# A nanobody against a Sphingomonadales PilZ domain

The starting design was a nanobody that lay with its long CDR3 across the strands and adjoining loops of a PilZ domain-containing protein from Sphingomonadales.

Target: MPNSVFANLDHVMRSRDPSVEQRRAKRHLVDLVSHVTARGQTHGVRVINISALGLMCRSDESLLTGERITIWLPVVKDYAAEIRWAENGRVGMEFLTPVSPRLYDAMMALIPPRQTAW

Starting nanobody: QVQLVESGGGLVQAGDSLRLSCAASGRTLSRFDMAWFRQAPGKEREFVAAISLNGGSTYYADSVRGRFTISKDNAKNTVNLRMNSLKSEDTAIYYCAAIPYFPGDVGVDPDDFLYWGQGTQVTVSS

Residues are numbered sequentially along each chain, not by an antibody scheme. All structures and changes in binding were computational predictions, with nothing measured at the bench.

The binder's Ile99, Pro100, Phe102 and Leu114 covered a patch around the target's Met56 and Trp85. Its Asp105 ran alongside target residues Ala25 to Arg27, while its Asp112 paired with the target's Arg114. From CDR1, the binder's own Arg27 formed a salt bridge with the target's Glu87. Each round made replacements in the reference, the best design up to that point.

## The CDR3 backbone and the target's Ala25 to Arg27 loop

Round 1 put serine in place of Pro100 and threonine in place of Asp105, and ranked far worse. Pro100 had rested on the target's Trp85, while Asp105 had touched Lys26 and made backbone hydrogen bonds with Ala25 and Arg27. The variant had no reliable pose, and either replacement could have been responsible.

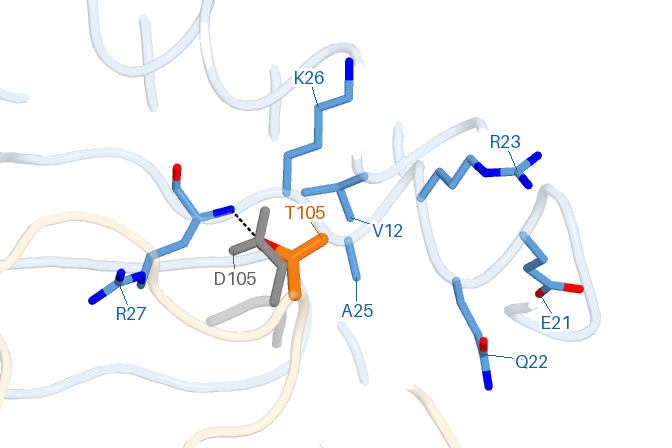
Threonine in place of Asp105 near the target's Ala25, Lys26 and Arg27, with the old side chain gray, the new one orange and target residues blue. In every panel, a dashed line is a polar contact in that particular model; the text goes by what most predictions agree on, which may be fewer bonds.

With glutamate in place of Ser57 and tyrosine in place of Asp105, round 2 was less likely to bind, by the model. Ser57, in CDR2, had only grazed the target's Glu21. No dependable pose emerged, but an acid beside that glutamate and the loss of one beside a basic loop were both plausible liabilities.

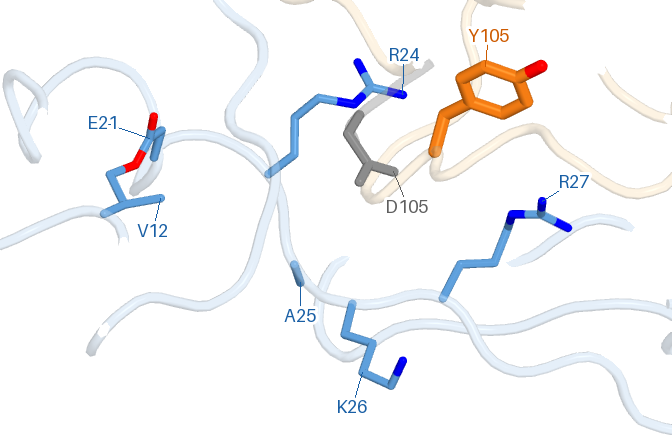
Tyrosine in place of Asp105, with the target's Arg24, Ala25, Lys26 and Arg27.

Round 3 tried glycine in place of both Tyr101 and Asp105, and ranked about level. The pose shifted, yet position 101 kept its backbone hydrogen bond to the target's Trp85, and position 105 kept those to Ala25 and Arg27. The binder's Asp33 gained a salt bridge to the target's Arg27, while packing on Lys26 and Leu53 was lost. Main-chain bonds may have mattered more here than either side chain.

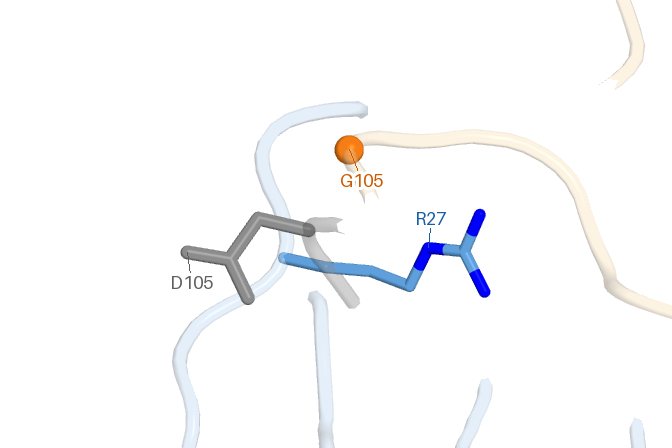
Glycine in place of Asp105 beside the target's Arg27, with the old binder laid onto the new pose.

## Around the target's Trp85 and Met56

Proline in place of Tyr101, alone in round 4, ranked worse. The tyrosine had made a backbone hydrogen bond to the target's Trp85. Proline restricts the backbone, but the model could not place this variant with confidence, so the cause stayed uncertain.

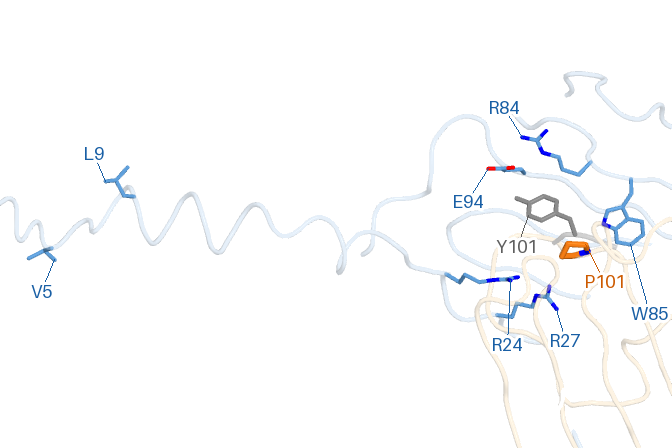
Proline in place of Tyr101, with the target's Arg84, Trp85 and Glu94.

Round 5 combined phenylalanine in place of Tyr101 with glutamate in place of Phe113, and was far less likely to bind, by the model. No convincing pose remained. Phe113 had merely brushed the target's Arg90, so its contacts did not explain the drop; perhaps its ring supported CDR3 itself.

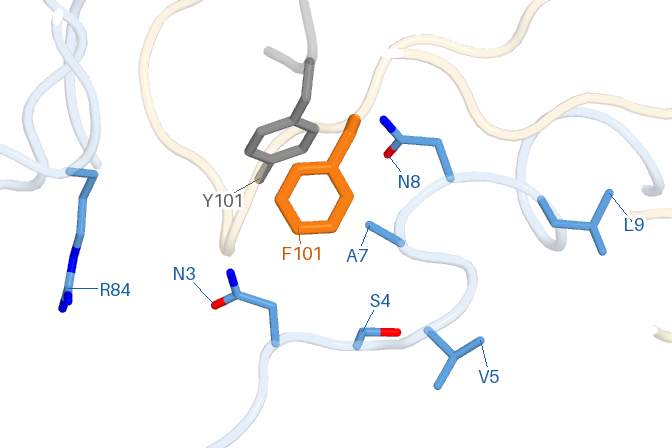
Phenylalanine in place of Tyr101, with the target's Val5, Leu9 and Arg84.

In round 6, tryptophan in place of Ile99 ranked below the reference. Isoleucine had fitted against the target's Met56 and Trp85. The much larger indole probably crowded that space, though the pose was too uncertain to show it.

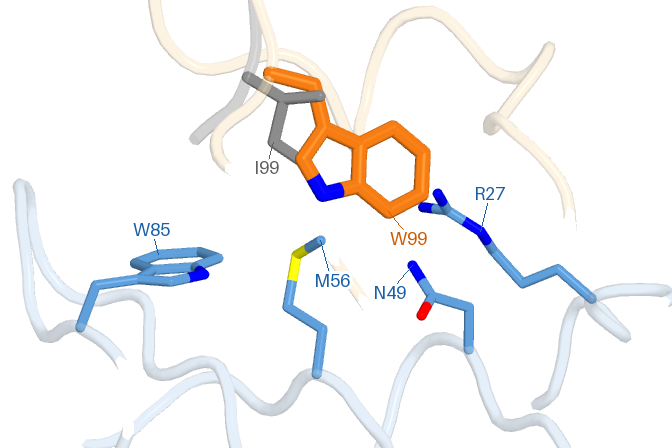
Tryptophan in place of Ile99, laid onto the earlier design's pose, with the target's Met56 and Trp85.

Round 7 paired proline in place of Tyr101 with tyrosine in place of Phe113, and the ranking hardly moved. In a shifted pose, Pro101 kept the backbone bond to the target's Trp85, and Phe102 took over from Leu114 in packing on that ring. Tyr113 made a backbone hydrogen bond with the target's Arg90. Set against round 4, the tyrosine appeared to offset the proline's cost.

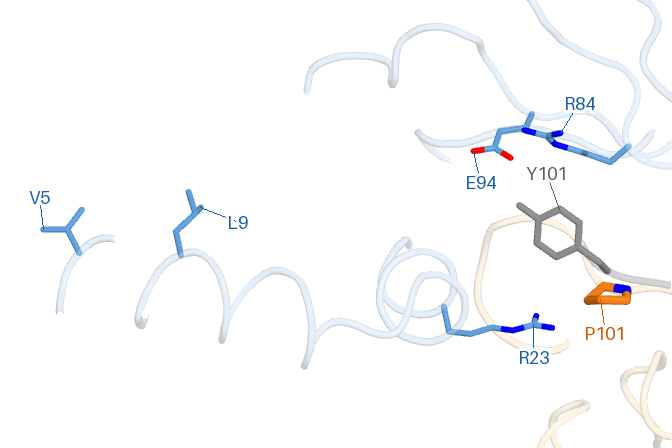
Proline in place of Tyr101, with the target's Val5, Leu9, Arg84 and Glu94.

Proline in place of Asp105 and serine in place of Phe113 ranked far worse in round 8. With no trustworthy pose, I could only suspect that proline disturbed the backbone pairing with the target's Ala25, or that the loop missed the aromatic ring at 113.

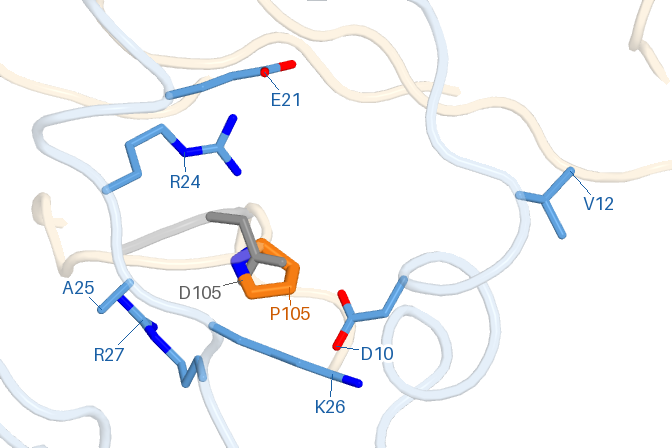
Proline in place of Asp105, with the target's Arg24, Ala25, Lys26 and Arg27.

Round 9 brought phenylalanine in place of Gly104 and glutamate in place of Asp111, and was about as likely to bind, by the model. Where glycine had made little contact, Phe104 lay against the target's Arg27, Ser51, Gly54 and Leu55 and made a backbone bond with Arg24. Glu111 reached the target's Arg114, and Asp112 paired with its Arg27. However, Phe102 left Arg27 and Met56, and Tyr101 lost its bond to Trp85, so gains and losses may have cancelled.

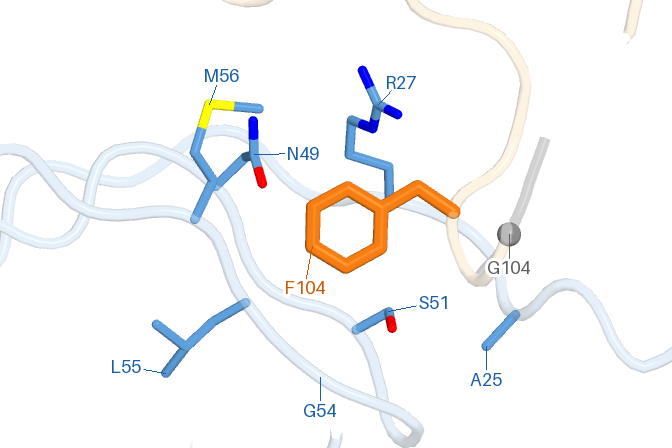
Phenylalanine in place of Gly104, with the target's Arg27, Ser51, Gly54 and Leu55 and the old binder laid onto the new pose.

In round 10, tryptophan in place of Tyr101 and leucine in place of Phe102 ranked better. Trp101 retained the backbone bond to the target's Trp85. Leu102 stayed on Met56 but exchanged Arg27, Gly54 and Leu55 for Gly92 and Met93, suggesting that a smaller hydrophobe settled differently on the strands. Pro103 gained a backbone bond with the target's Arg27, and Tyr115 packed on Glu87. Neither replacement could be credited alone, and both went into the new reference.

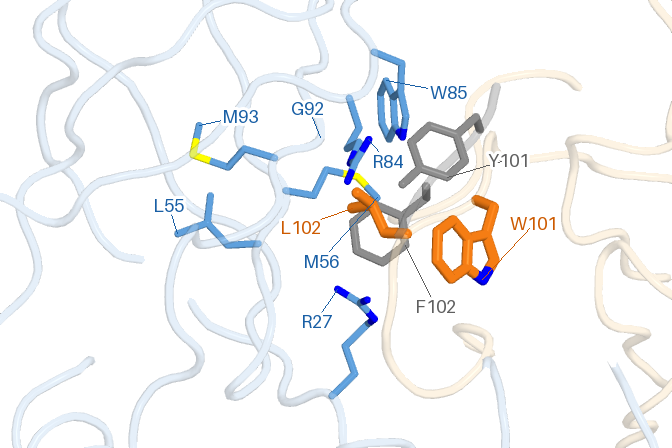
Leucine in place of Phe102 and tryptophan in place of Tyr101, with the target's Met56, Trp85, Gly92 and Met93.

## The flanks of the central patch

Arginine in place of Phe113 made round 11 far less likely to bind, by the model, and left no credible pose. Phenylalanine had scarcely met the target's Arg90. Since glutamate and serine had also accompanied large drops, I read this as a need for the ring more than a matter of charge.

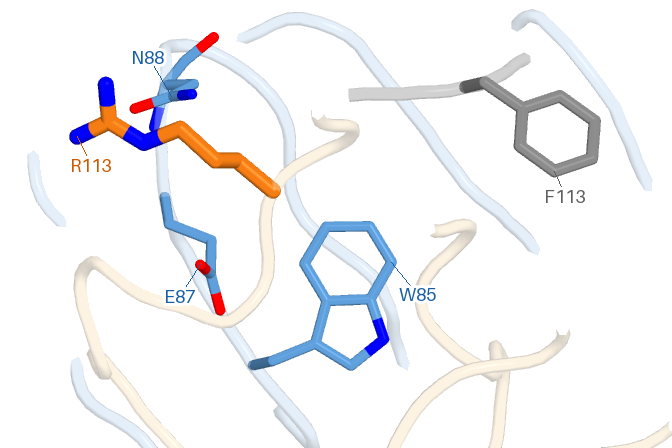
Arginine in place of Phe113, laid onto the earlier design's pose, with the target's Trp85, Glu87 and Asn88.

Round 12, with isoleucine in place of Asn54 and leucine in place of Gly104, ranked far worse. Asn54, in CDR2, had hydrogen-bonded to the target's Glu21, which an isoleucine side chain cannot do, and Gly104 had skimmed the surface around Arg24 and Ser51. The pose was unresolved, and bulk at 104 was not an obvious cause, given round 9.

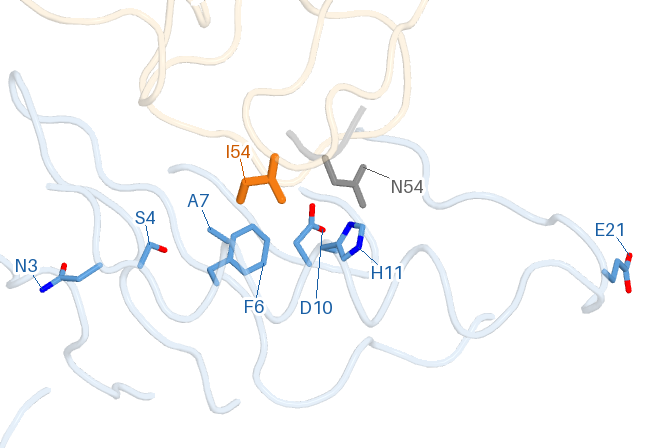
Isoleucine in place of Asn54, with the target's Phe6, Asp10, His11 and Glu21.

For round 13, methionine in place of Pro103 ranked worse. It kept proline's packing on the target's Leu53 and Glu94 and the backbone bond with Arg27, adding one with Ser51. But the pose shifted and Tyr115 lost its packing on Glu87. The local contacts did not account for the decline; proline's rigidity may have been the missing part.

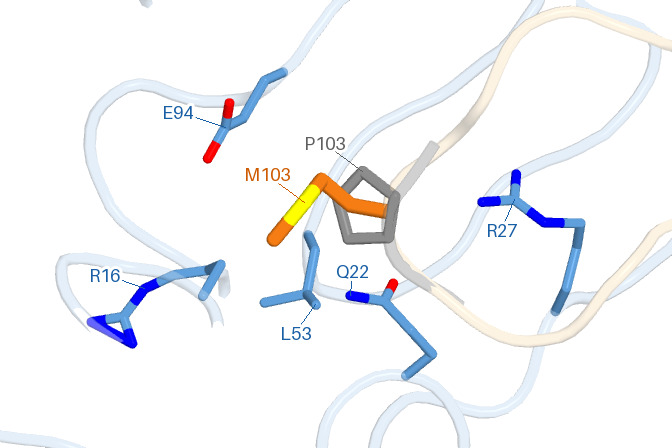
Methionine in place of Pro103, with the target's Arg27, Leu53 and Glu94.

Tyrosine in place of Leu114, in round 14, ranked far below the reference. Leucine had nestled among the target's Trp85, Glu87 and Arg90. A longer, rigid ring presumably did not fit there, although no firm pose confirmed it.

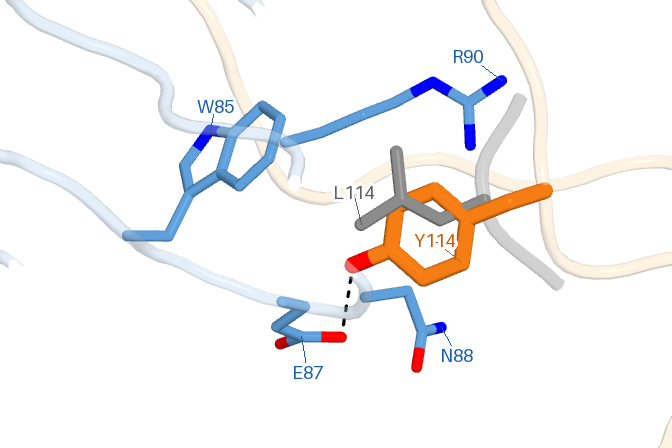
Tyrosine in place of Leu114, with the target's Trp85, Glu87 and Arg90.

Round 15 put valine in place of Pro103 and was far less likely to bind, by the model. Proline's seat on the target's Leu53 and Glu94 gave way to an uncertain pose. Along with methionine, this suggested that hydrophobicity could not substitute for proline's hold on the backbone.

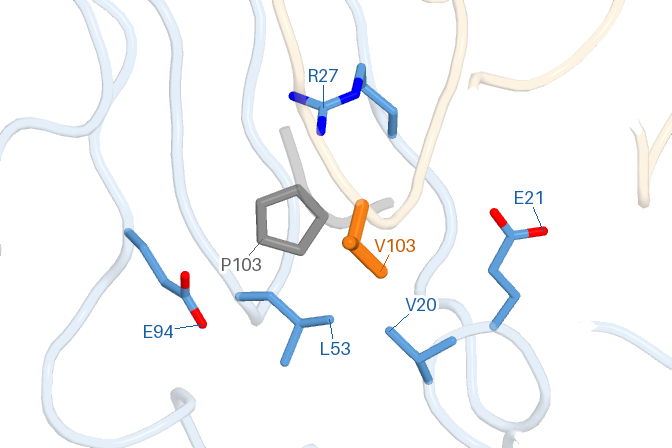
Valine in place of Pro103, laid onto the earlier design's pose, with the target's Arg27, Leu53 and Glu94.

## The target's arginine rim and the rest of CDR3

With valine in place of Ile99 and glutamate in place of Asp111, round 16 ranked better. Position 99 moved its packing from the target's Met56 to Trp85. Asp111 had made a backbone bond with Arg90, whereas the longer glutamate lay on Ile48 and Arg58 and formed salt bridges with Arg58 and Arg114. Asn54 lost its bond to the target's Glu21. Extra reach was an attractive explanation, but Glu111 was never tested alone and had brought no net gain in round 9. Both replacements were carried forward.

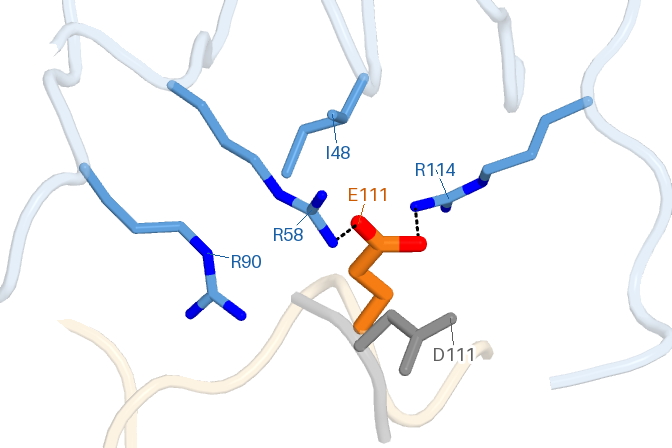
Glutamate in place of Asp111, with the target's Ile48, Arg58, Arg90 and Arg114.

Glycine in place of Val108 made round 17 more likely to bind, by the model, and joined the reference. Neither residue touched the target consistently, but the pose shifted. Trp101 now packed on the target's Trp85, Met93 and Glu94, while Leu102 left Met56 and Arg84, and Pro100 lost a backbone bond to Trp85. Glycine's flexibility probably let the loop reseat itself.

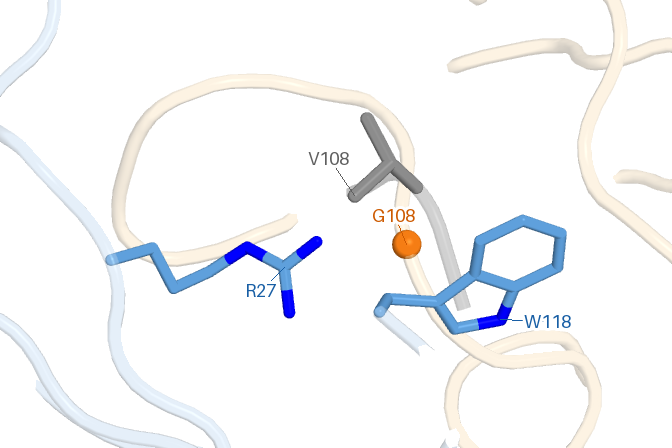
Glycine in place of Val108, with the target's Arg27 and Trp118.

Round 18 introduced isoleucine in place of the binder's Leu29 and tyrosine in place of Phe113, leaving the ranking essentially unchanged. Position 29 had no lasting target contact either way. Tyr113 again made a backbone bond with the target's Arg90, and Asp105 gained packing on its Arg27, but the reference stood.

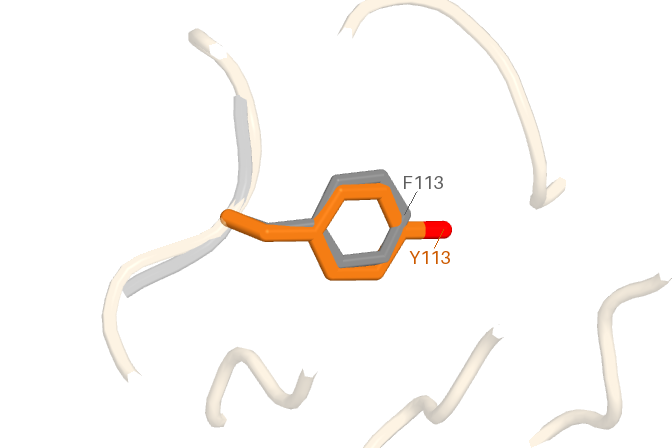
Tyrosine in place of Phe113, with no target residue close enough to be drawn.

## The interface as a whole

The best design came from round 17, carrying Val99, Trp101, Leu102, Gly108 and Glu111. It ranked far better than the start, and its predicted interface was confident.

Final nanobody: QVQLVESGGGLVQAGDSLRLSCAASGRTLSRFDMAWFRQAPGKEREFVAAISLNGGSTYYADSVRGRFTISKDNAKNTVNLRMNSLKSEDTAIYYCAAVPWLPGDVGGDPEDFLYWGQGTQVTVSS

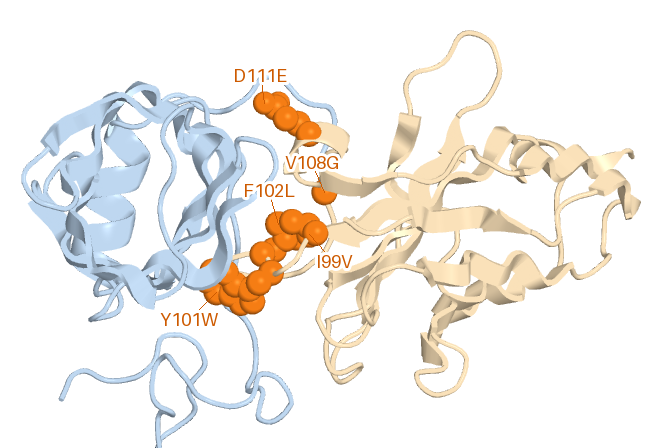
The final complex, with the target pale blue, the binder pale orange and side chains that differ from the start as orange spheres.

The predictions favored hydrophobic cover for the target's Trp85, supplied by the binder's Val99, Pro100, Trp101 and Leu114, with compact side chains at 99 and 114. They also favored acids facing the target's arginines: Glu111 met Arg58 and Arg114, Asp112 met Arg27 and Arg114, and Asp33, Asp105 and Asp109 added further salt bridges. The target's Glu87 was answered by the binder's Arg27 and Tyr115.

Loop shape seemed to matter as much. The model preferred proline at 103, glycine at 108, an aromatic ring at 113 and a backbone able to hydrogen-bond along the target's Arg24 to Arg27. By these predictions, a binder should avoid large aromatics at 99 and 114, the loss of Pro103, and charged or small polar residues at 113.